# Designing a nanobody against a HicB-like antitoxin

The target is a bacterial protein containing a HicB-like antitoxin domain.

Target sequence: MKYYLSLPWRLEIVPDPDEGGYAAYYPELPGCVTVGETMESAAVNAEDAKRAWLEAALEDGGPIAEP

Starting nanobody, numbered sequentially along the chain: QVQLVESGGGLVQAGGSLRLSCAASGRTHIITAVGWFRQAPGKEREIVGAILALRGRKYYADSVRGRVTISRDYAQNTVYLQMNSLKPEDTAVYYCAAKGPIYTDDPREESDYDYWGQGTQVTVSS

Predicted complex (target, then binder):
């Protein structure tokens, strides 16, 4: 787990004009996405989403494409 | 690791409105989508609509399009289903469901939803 968390995953944060708030996702982790009310909270939530995504992928036995 | 609790169901006259709530607790930041499903007696469970974290942000089934709105309250980790112009055929148990840490594109696929609430009854009388 520590190894994959240390890799330079790119984070993208996109505002939502309809609902307000922001979507945060990692393009290199397919399906790793979360939301937040502010850009800051979206980034914080994205860190937990990344951990959860990697946990699920490692439980499935990998492989995980590296950035 | 995520718990979902629906509320807001009840008895309403045709033409009326109800707002259903889906309160999420636990590890809520892993949720990538919240869907609303319903099951009428003797029928298969069907999607009503969904709010997605990424592109295609909201989906509504044709049977309810224009009559329902899904919205989110970030502070309370709650998703709402506002239902207007209710009809007797909207009578069903309504379930909220959430997709886990890996987002998938099809809001209608029930097997993609990892967490389910217990359901809330909506009854629309004529």
């Amino acid at each position: 787990m520590k190894y994959y968390l240390s890799l330079p995953w790119r984070l993208e944060i996109v505002p939502d004009p309809d609902e307000g708030g922001y979507a945060a996702y990692y393009p290199e982790l397919p399906g790793c996405v979360t939301v937040g009310e502010t850009m800051e909270s979206a980034a914080v939530n994205a860190e937990d989403a990344k951990r959860a995504w990697l946990e699920a992928a490692l439980e499935d036995g990998g492989p995980i494409a590296e950035p | 690791q995520v718990q979902l609790v629906e509320s807001g169901g009840g008895l309403v006259q045709a033409g009326g409105s109800l707002r259903l709530s889906c309160a999420a607790s636990g590890r809520t930041h892993i949720i990538t989508a919240v869907g609303w499903f319903r099951q009428a007696p003797g029928k298969e469970r069907e999607i009503v609509g969904a709010i997605l974290a990424l592109r295609g942000r909201k989906y509504y089934a044709d049977s309810v399009r224009g009559r329902v709105t899904i919205s989110r309250d970030y502070a309370q980790n709650t998703v709402y289903l506002q239902m207007n112009s209710l009809k007797p055929e909207d009578t069903a148990v309504y379930y909220c469901a959430a997709k886990g840490p890996i987002y998938t594109d099809d809001p209608r696929e029930e097997s993609d939803y990892d967490y389910w609430g217990q359901g809330t009854q909506v009854t629309v009388s004529s």

Every structure and every effect on binding described here comes from computation, not from experiment.

## 1. T32I

Problem: Binder Thr32 lies in CDR1. The starting design has no reliable placement on the target, so its contacts are unknown. If the binder carried T32I, would its predicted binding get stronger?

Solution: No, it would weaken instead. The mutant cannot be placed reliably either, leaving no contacts to explain the result. The starting design remains the running best.

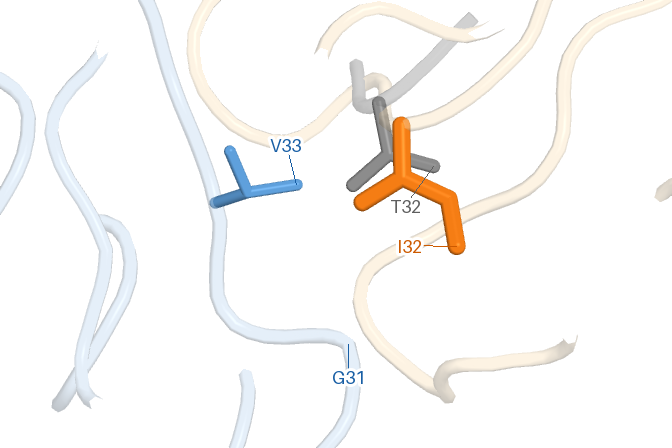
T32I near target Gly31 and Val33, with the old side chain in gray, the new one in orange and target residues in blue. Only one of the repeated predictions is pictured each time, with dashes for its possible hydrogen bonds; the discussion ignores those that don't recur across predictions.

## 2. Y103W

Problem: Binder Tyr103, in CDR3, likewise has no established partners. Is the Y103W mutant expected to hold onto the target as well as before?

Solution: No, it is expected to hold on less well. Its position stays uncertain, so the cost of the larger ring is unexplained. Tyrosine stays.

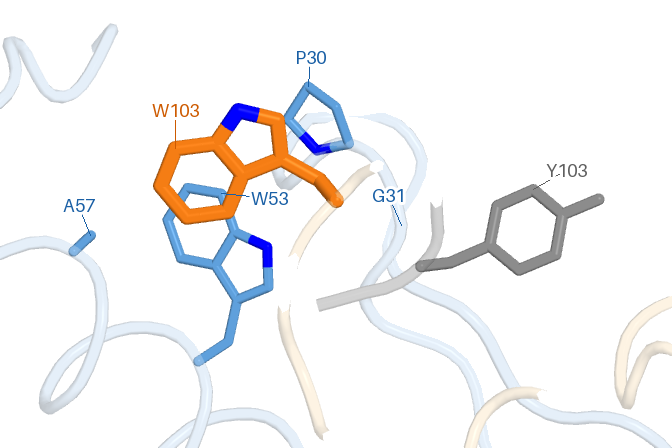
Y103W with target Pro30, Gly31, Trp53 and Ala57, the old binder superimposed on the new pose.

## 3. L52G

Problem: Binder Leu52 sits in CDR2, also without known contacts. Describe the change in predicted affinity resulting from L52G.

Solution: Predicted affinity rises sharply, and this mutant becomes the running best. The binder now settles into a defined position, although Gly52 makes no consistent contact with the target. The benefit is probably indirect: removing the side chain may relieve crowding or let CDR2 adopt a shape that leucine disfavors.

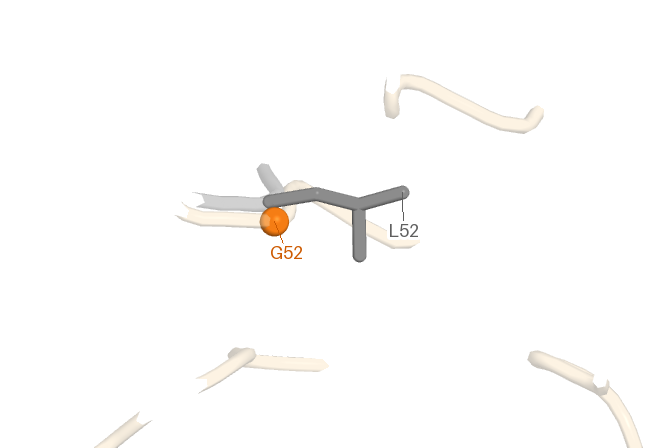
L52G, with no target residue close enough to be drawn.

## 4. Y103L

Problem: In the running best, binder Tyr103 rests against target Gly31, and their backbones are hydrogen bonded. If the binder carried Y103L, would its modelled binding get stronger?

Solution: No, it would weaken greatly, and the substitution is dropped. The binder no longer has a dependable placement. Leucine offers the same backbone groups, so the tyrosine side chain may help hold CDR3 where that bond can form.

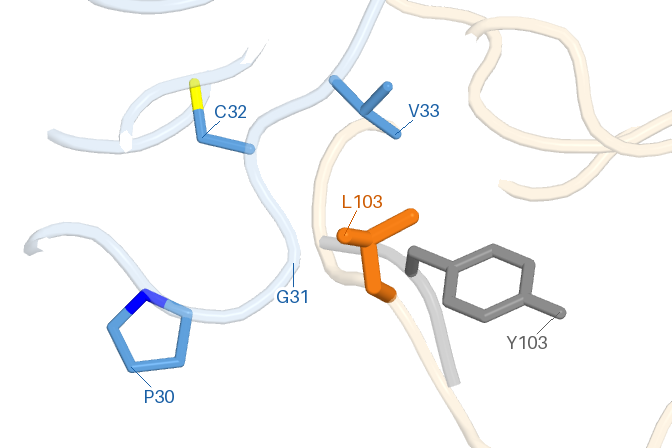
Y103L laid onto the earlier design's pose, with target Pro30, Gly31, Cys32 and Val33.

## 5. I51K

Problem: Binder Ile51, in CDR2, lies against target Glu19. Does the I51K mutant still hold onto the target as well in the prediction?

Solution: No, its predicted hold is far weaker, so isoleucine stays. Lysine might seem a natural partner for glutamate, but the complex loses its well-defined arrangement. The branched, hydrophobic isoleucine may support CDR2 in a way that a flexible, charged chain cannot.

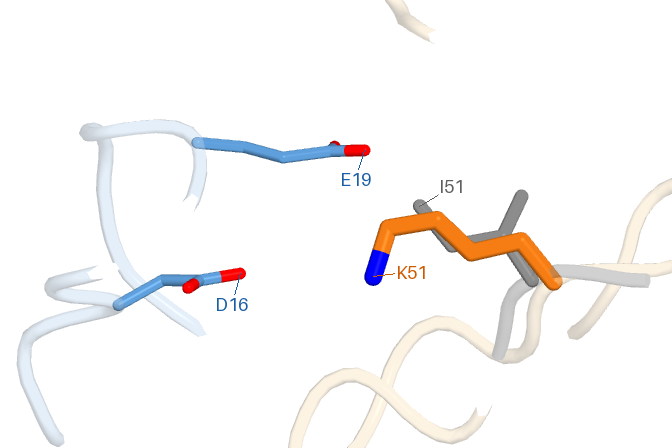
I51K beside target Asp16 and Glu19.

## 6. L54F

Problem: Binder Leu54, in CDR2, touches Tyr25 and Val33 on the target's strands. How does predicted affinity change with L54F?

Solution: Predicted affinity falls steeply, and the running best is unchanged. Phe54 touches the same residues. Elsewhere, binder Tyr103 gains contact with target Val33, while binder Arg55 loses contact with target Pro17. An aromatic ring is chemically reasonable on this hydrophobic patch, so the difficulty may lie in fitting it beside Arg55.

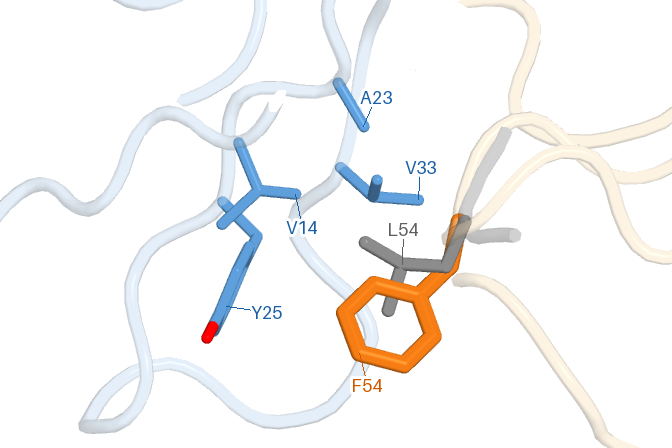
L54F among target Val14, Ala23, Tyr25 and Val33.

## 7. I102F

Problem: Binder Ile102, in CDR3, nestles against Trp53 and Ala56 on a target helix. Would I102F strengthen predicted binding?

Solution: No, it would weaken it greatly, so isoleucine is kept. Phe102 meets the same partners, and contacts alone do not explain the loss. A broad, flat ring may fit this surface less snugly than a branched aliphatic chain.

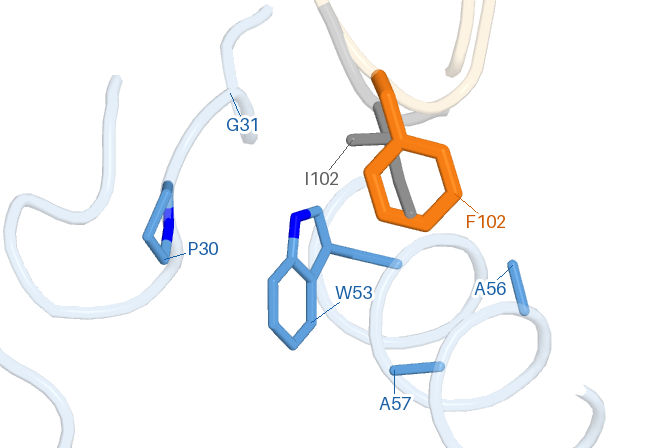
I102F with target Pro30, Gly31, Trp53, Ala56 and Ala57.

## 8. Y103F

Problem: Binder Tyr103 touches target Gly31 and bonds to it backbone to backbone. Y103F removes only the hydroxyl group. Is this mutant predicted to hold on as well as the running best?

Solution: No, it is predicted to hold on far less well and is set aside. No trustworthy placement emerges. The ring alone seems insufficient: the hydroxyl may help organize the binder's loop, though no target contact accounts for its importance.

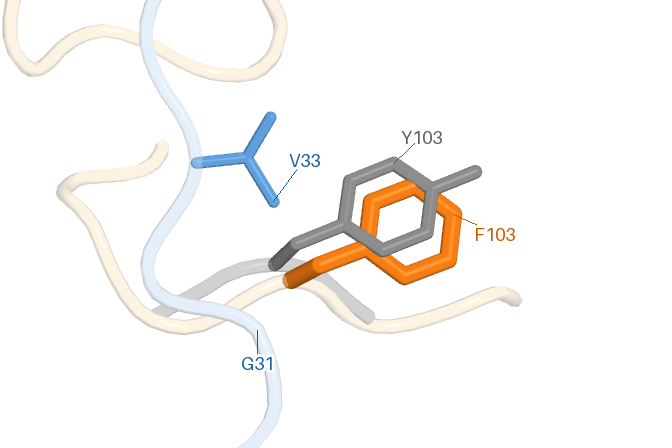
Y103F near target Gly31 and Val33.

## 9. R27S

Problem: Binder Arg27, in CDR1, lies along target Asp48 and Ala52 and forms salt bridges with target Asp48 and Glu55. Describe the effect of R27S on predicted affinity.

Solution: Predicted affinity drops sharply, so arginine stays. The mutant's position on the target becomes uncertain. Serine is short and uncharged, and the substitution probably removes an electrostatic anchor on this acidic face of the helix.

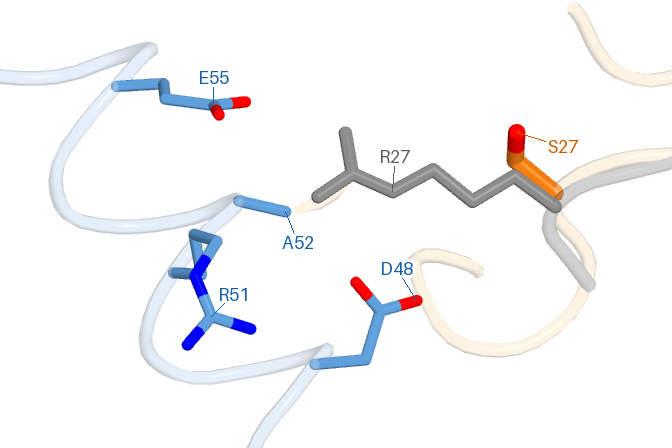
R27S laid onto the earlier design's pose, with target Asp48, Arg51, Ala52 and Glu55.

## 10. R55V

Problem: Binder Arg55, in CDR2, contacts target Asp16 and Pro17 and forms a salt bridge with target Asp18. If the binder carried R55V, would its computed binding get stronger?

Solution: Yes, it would, and R55V joins L52G in the running best. Val55 keeps only the contact with target Asp16, while binder Tyr103 now reaches target Val33. A compact side chain may let the loops seat better, outweighing the lost salt bridge.

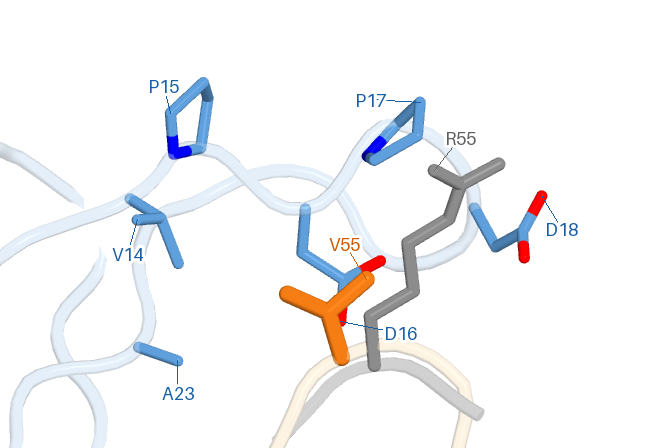
R55V with target Val14, Pro15, Asp16, Pro17, Asp18 and Ala23.

## 11. K58G

Problem: Binder Lys58, in CDR2, leans on target Glu19 and forms a salt bridge with it. Is the K58G mutant expected to grip the target as well as before?

Solution: No, its expected grip is much weaker, and lysine is retained. Gly58 has no lasting target contact. Binder Arg72, in the framework, trades its backbone hydrogen bond to Glu19 for a salt bridge, which apparently cannot compensate. Glycine may also loosen the local backbone.

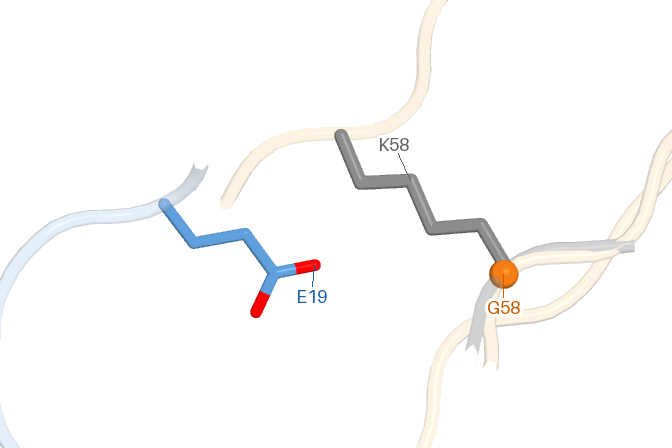
K58G beside target Glu19.

## 12. V55F

Problem: Binder Val55 touches target Asp16. What happens to predicted affinity with V55F?

Solution: Predicted affinity falls a long way, so valine stays. Phe55 contacts target Val14 instead of Asp16. Since valine outperforms both arginine and phenylalanine, small size probably matters more here than hydrophobicity alone.

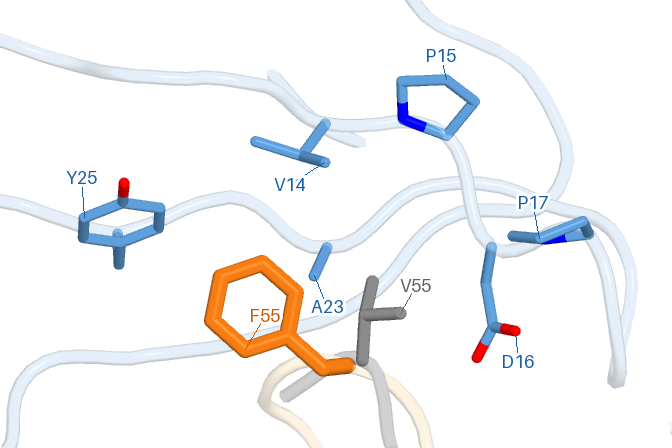
V55F with target Val14, Pro15, Asp16, Pro17, Ala23 and Tyr25.

## 13. I51V

Problem: Binder Ile51 still rests against target Glu19. If I51V shortened it by one carbon, would predicted binding get stronger?

Solution: No, it would weaken instead, and the running best stands. Val51 makes no persistent contact with the target. Together with I51K, this suggests that the position needs both the nonpolar character and the reach of isoleucine.

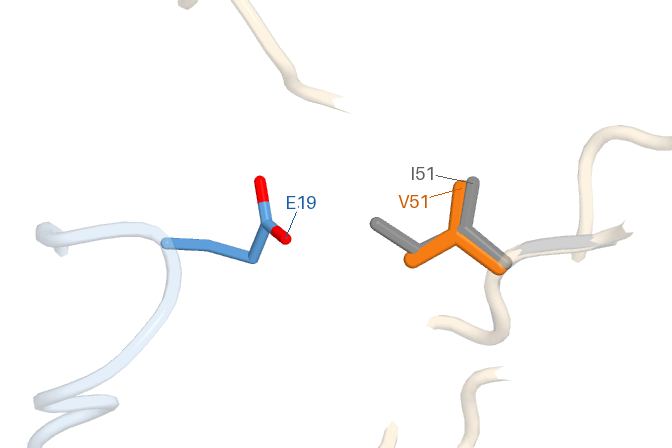
I51V beside target Glu19.

## 14. P101R

Problem: Binder Pro101, in CDR3, sits against Ala52 on the target helix. Does the modelled P101R mutant hold on as well as the running best?

Solution: No, its modelled hold is far weaker, so proline is kept. The binder can no longer be positioned with confidence. Arginine probably sacrifices the stiffness that proline gives the loop, while bringing a long, charged chain to a small nonpolar spot.

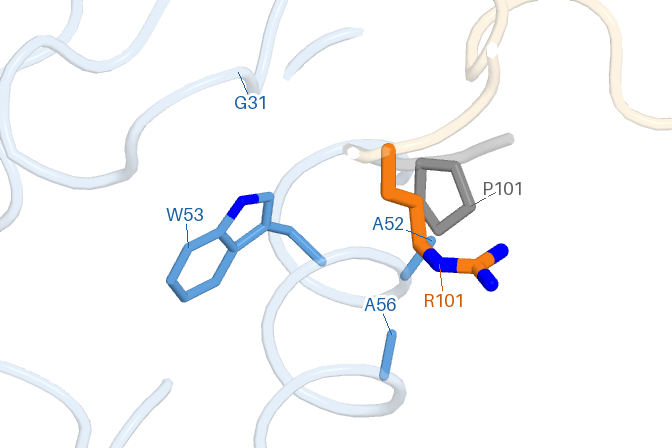
P101R with target Gly31, Ala52, Trp53 and Ala56.

## 15. L54F alongside Val55

Problem: Binder Leu54, now next to Val55, touches only target Val33. Describe the change in predicted affinity resulting from L54F in this setting.

Solution: Predicted affinity rises, and the mutant becomes the running best. Phe54 reaches target Tyr25 as well as Val33, although binder Tyr103 loses its contact with Val33. The same substitution is very costly in mutant 6, which differs only in having Arg55. Valine may leave room for the ring, which here also restores a contact that leucine no longer makes.

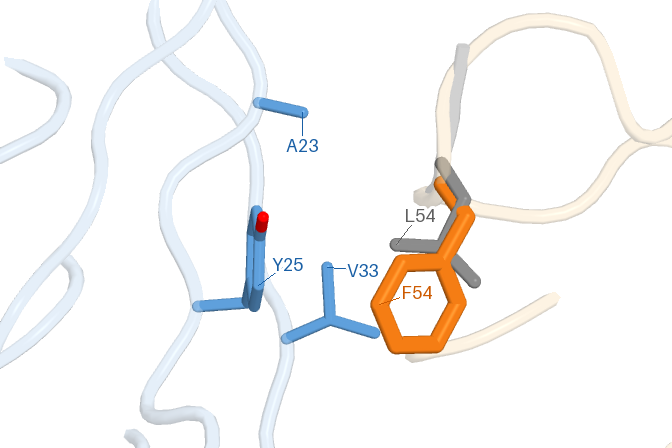
L54F with target Ala23, Tyr25 and Val33.

## 16. Y103L alongside Phe54 and Val55

Problem: Binder Tyr103 still touches target Gly31 and shares a backbone hydrogen bond with it. With CDR2 altered, would Y103L make predicted binding stronger?

Solution: No, predicted binding would again be much weaker, so tyrosine stays. Leu103 preserves the interactions with Gly31 and adds contact with target Val33, so the contacts do not explain the loss. A role for tyrosine in shaping CDR3 remains plausible.

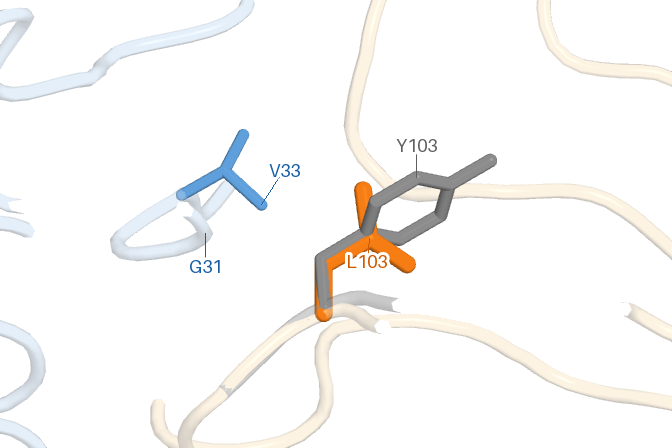
Y103L near target Gly31 and Val33.

## The final design

The best design overall is mutant 15, carrying L52G, L54F and R55V, all in CDR2. It is predicted to bind far better than the starting nanobody, through a confidently modelled interface.

Final sequence: QVQLVESGGGLVQAGGSLRLSCAASGRTHIITAVGWFRQAPGKEREIVGAIGAFVGRKYYADSVRGRVTISRDYAQNTVYLQMNSLKPEDTAVYYCAAKGPIYTDDPREESDYDYWGQGTQVTVSS

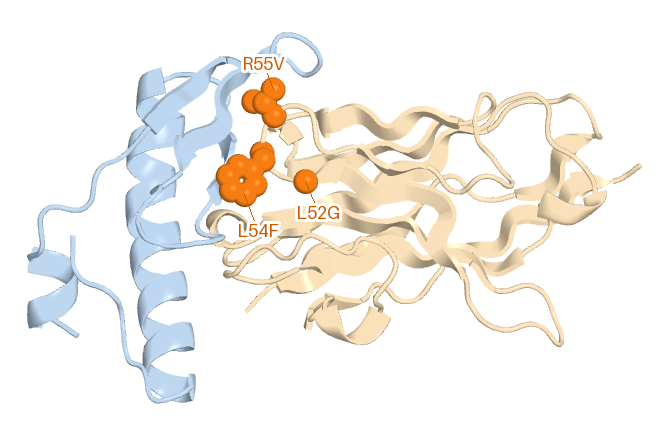
The final complex, with the target in pale blue, the binder in pale orange and the side chains that differ from the start as orange spheres.

## What this target wants from a binder

Along the target helix, the predictions favor a long, positive side chain at binder position 27, where arginine pairs with target Asp48 and Glu55. They also favor modestly sized nonpolar residues: binder Pro101 against target Ala52, and binder Ile102 against target Trp53 and Ala56. Beside target Gly31, binder position 103 does best as tyrosine.

In CDR2, they favor glycine at 52, compact valine at 55 and, given that valine, phenylalanine at 54 against target Tyr25 and Val33. Target Glu19 is best met by the binder's hydrophobic Ile51 and positive Lys58.

Binder His29, Ile30, Thr32 and Ala53, with framework Arg72 and Tyr74, complete the modelled interface, though their preferences are largely untested.

The predictions disfavor removing the binder's charges at 27 or 58, shortening or charging 51, placing bulky side chains at 52, 55, 101 or 102, and replacing Tyr103. They also favor judging neighboring substitutions together, since the value of Phe54 depends on the residue beside it.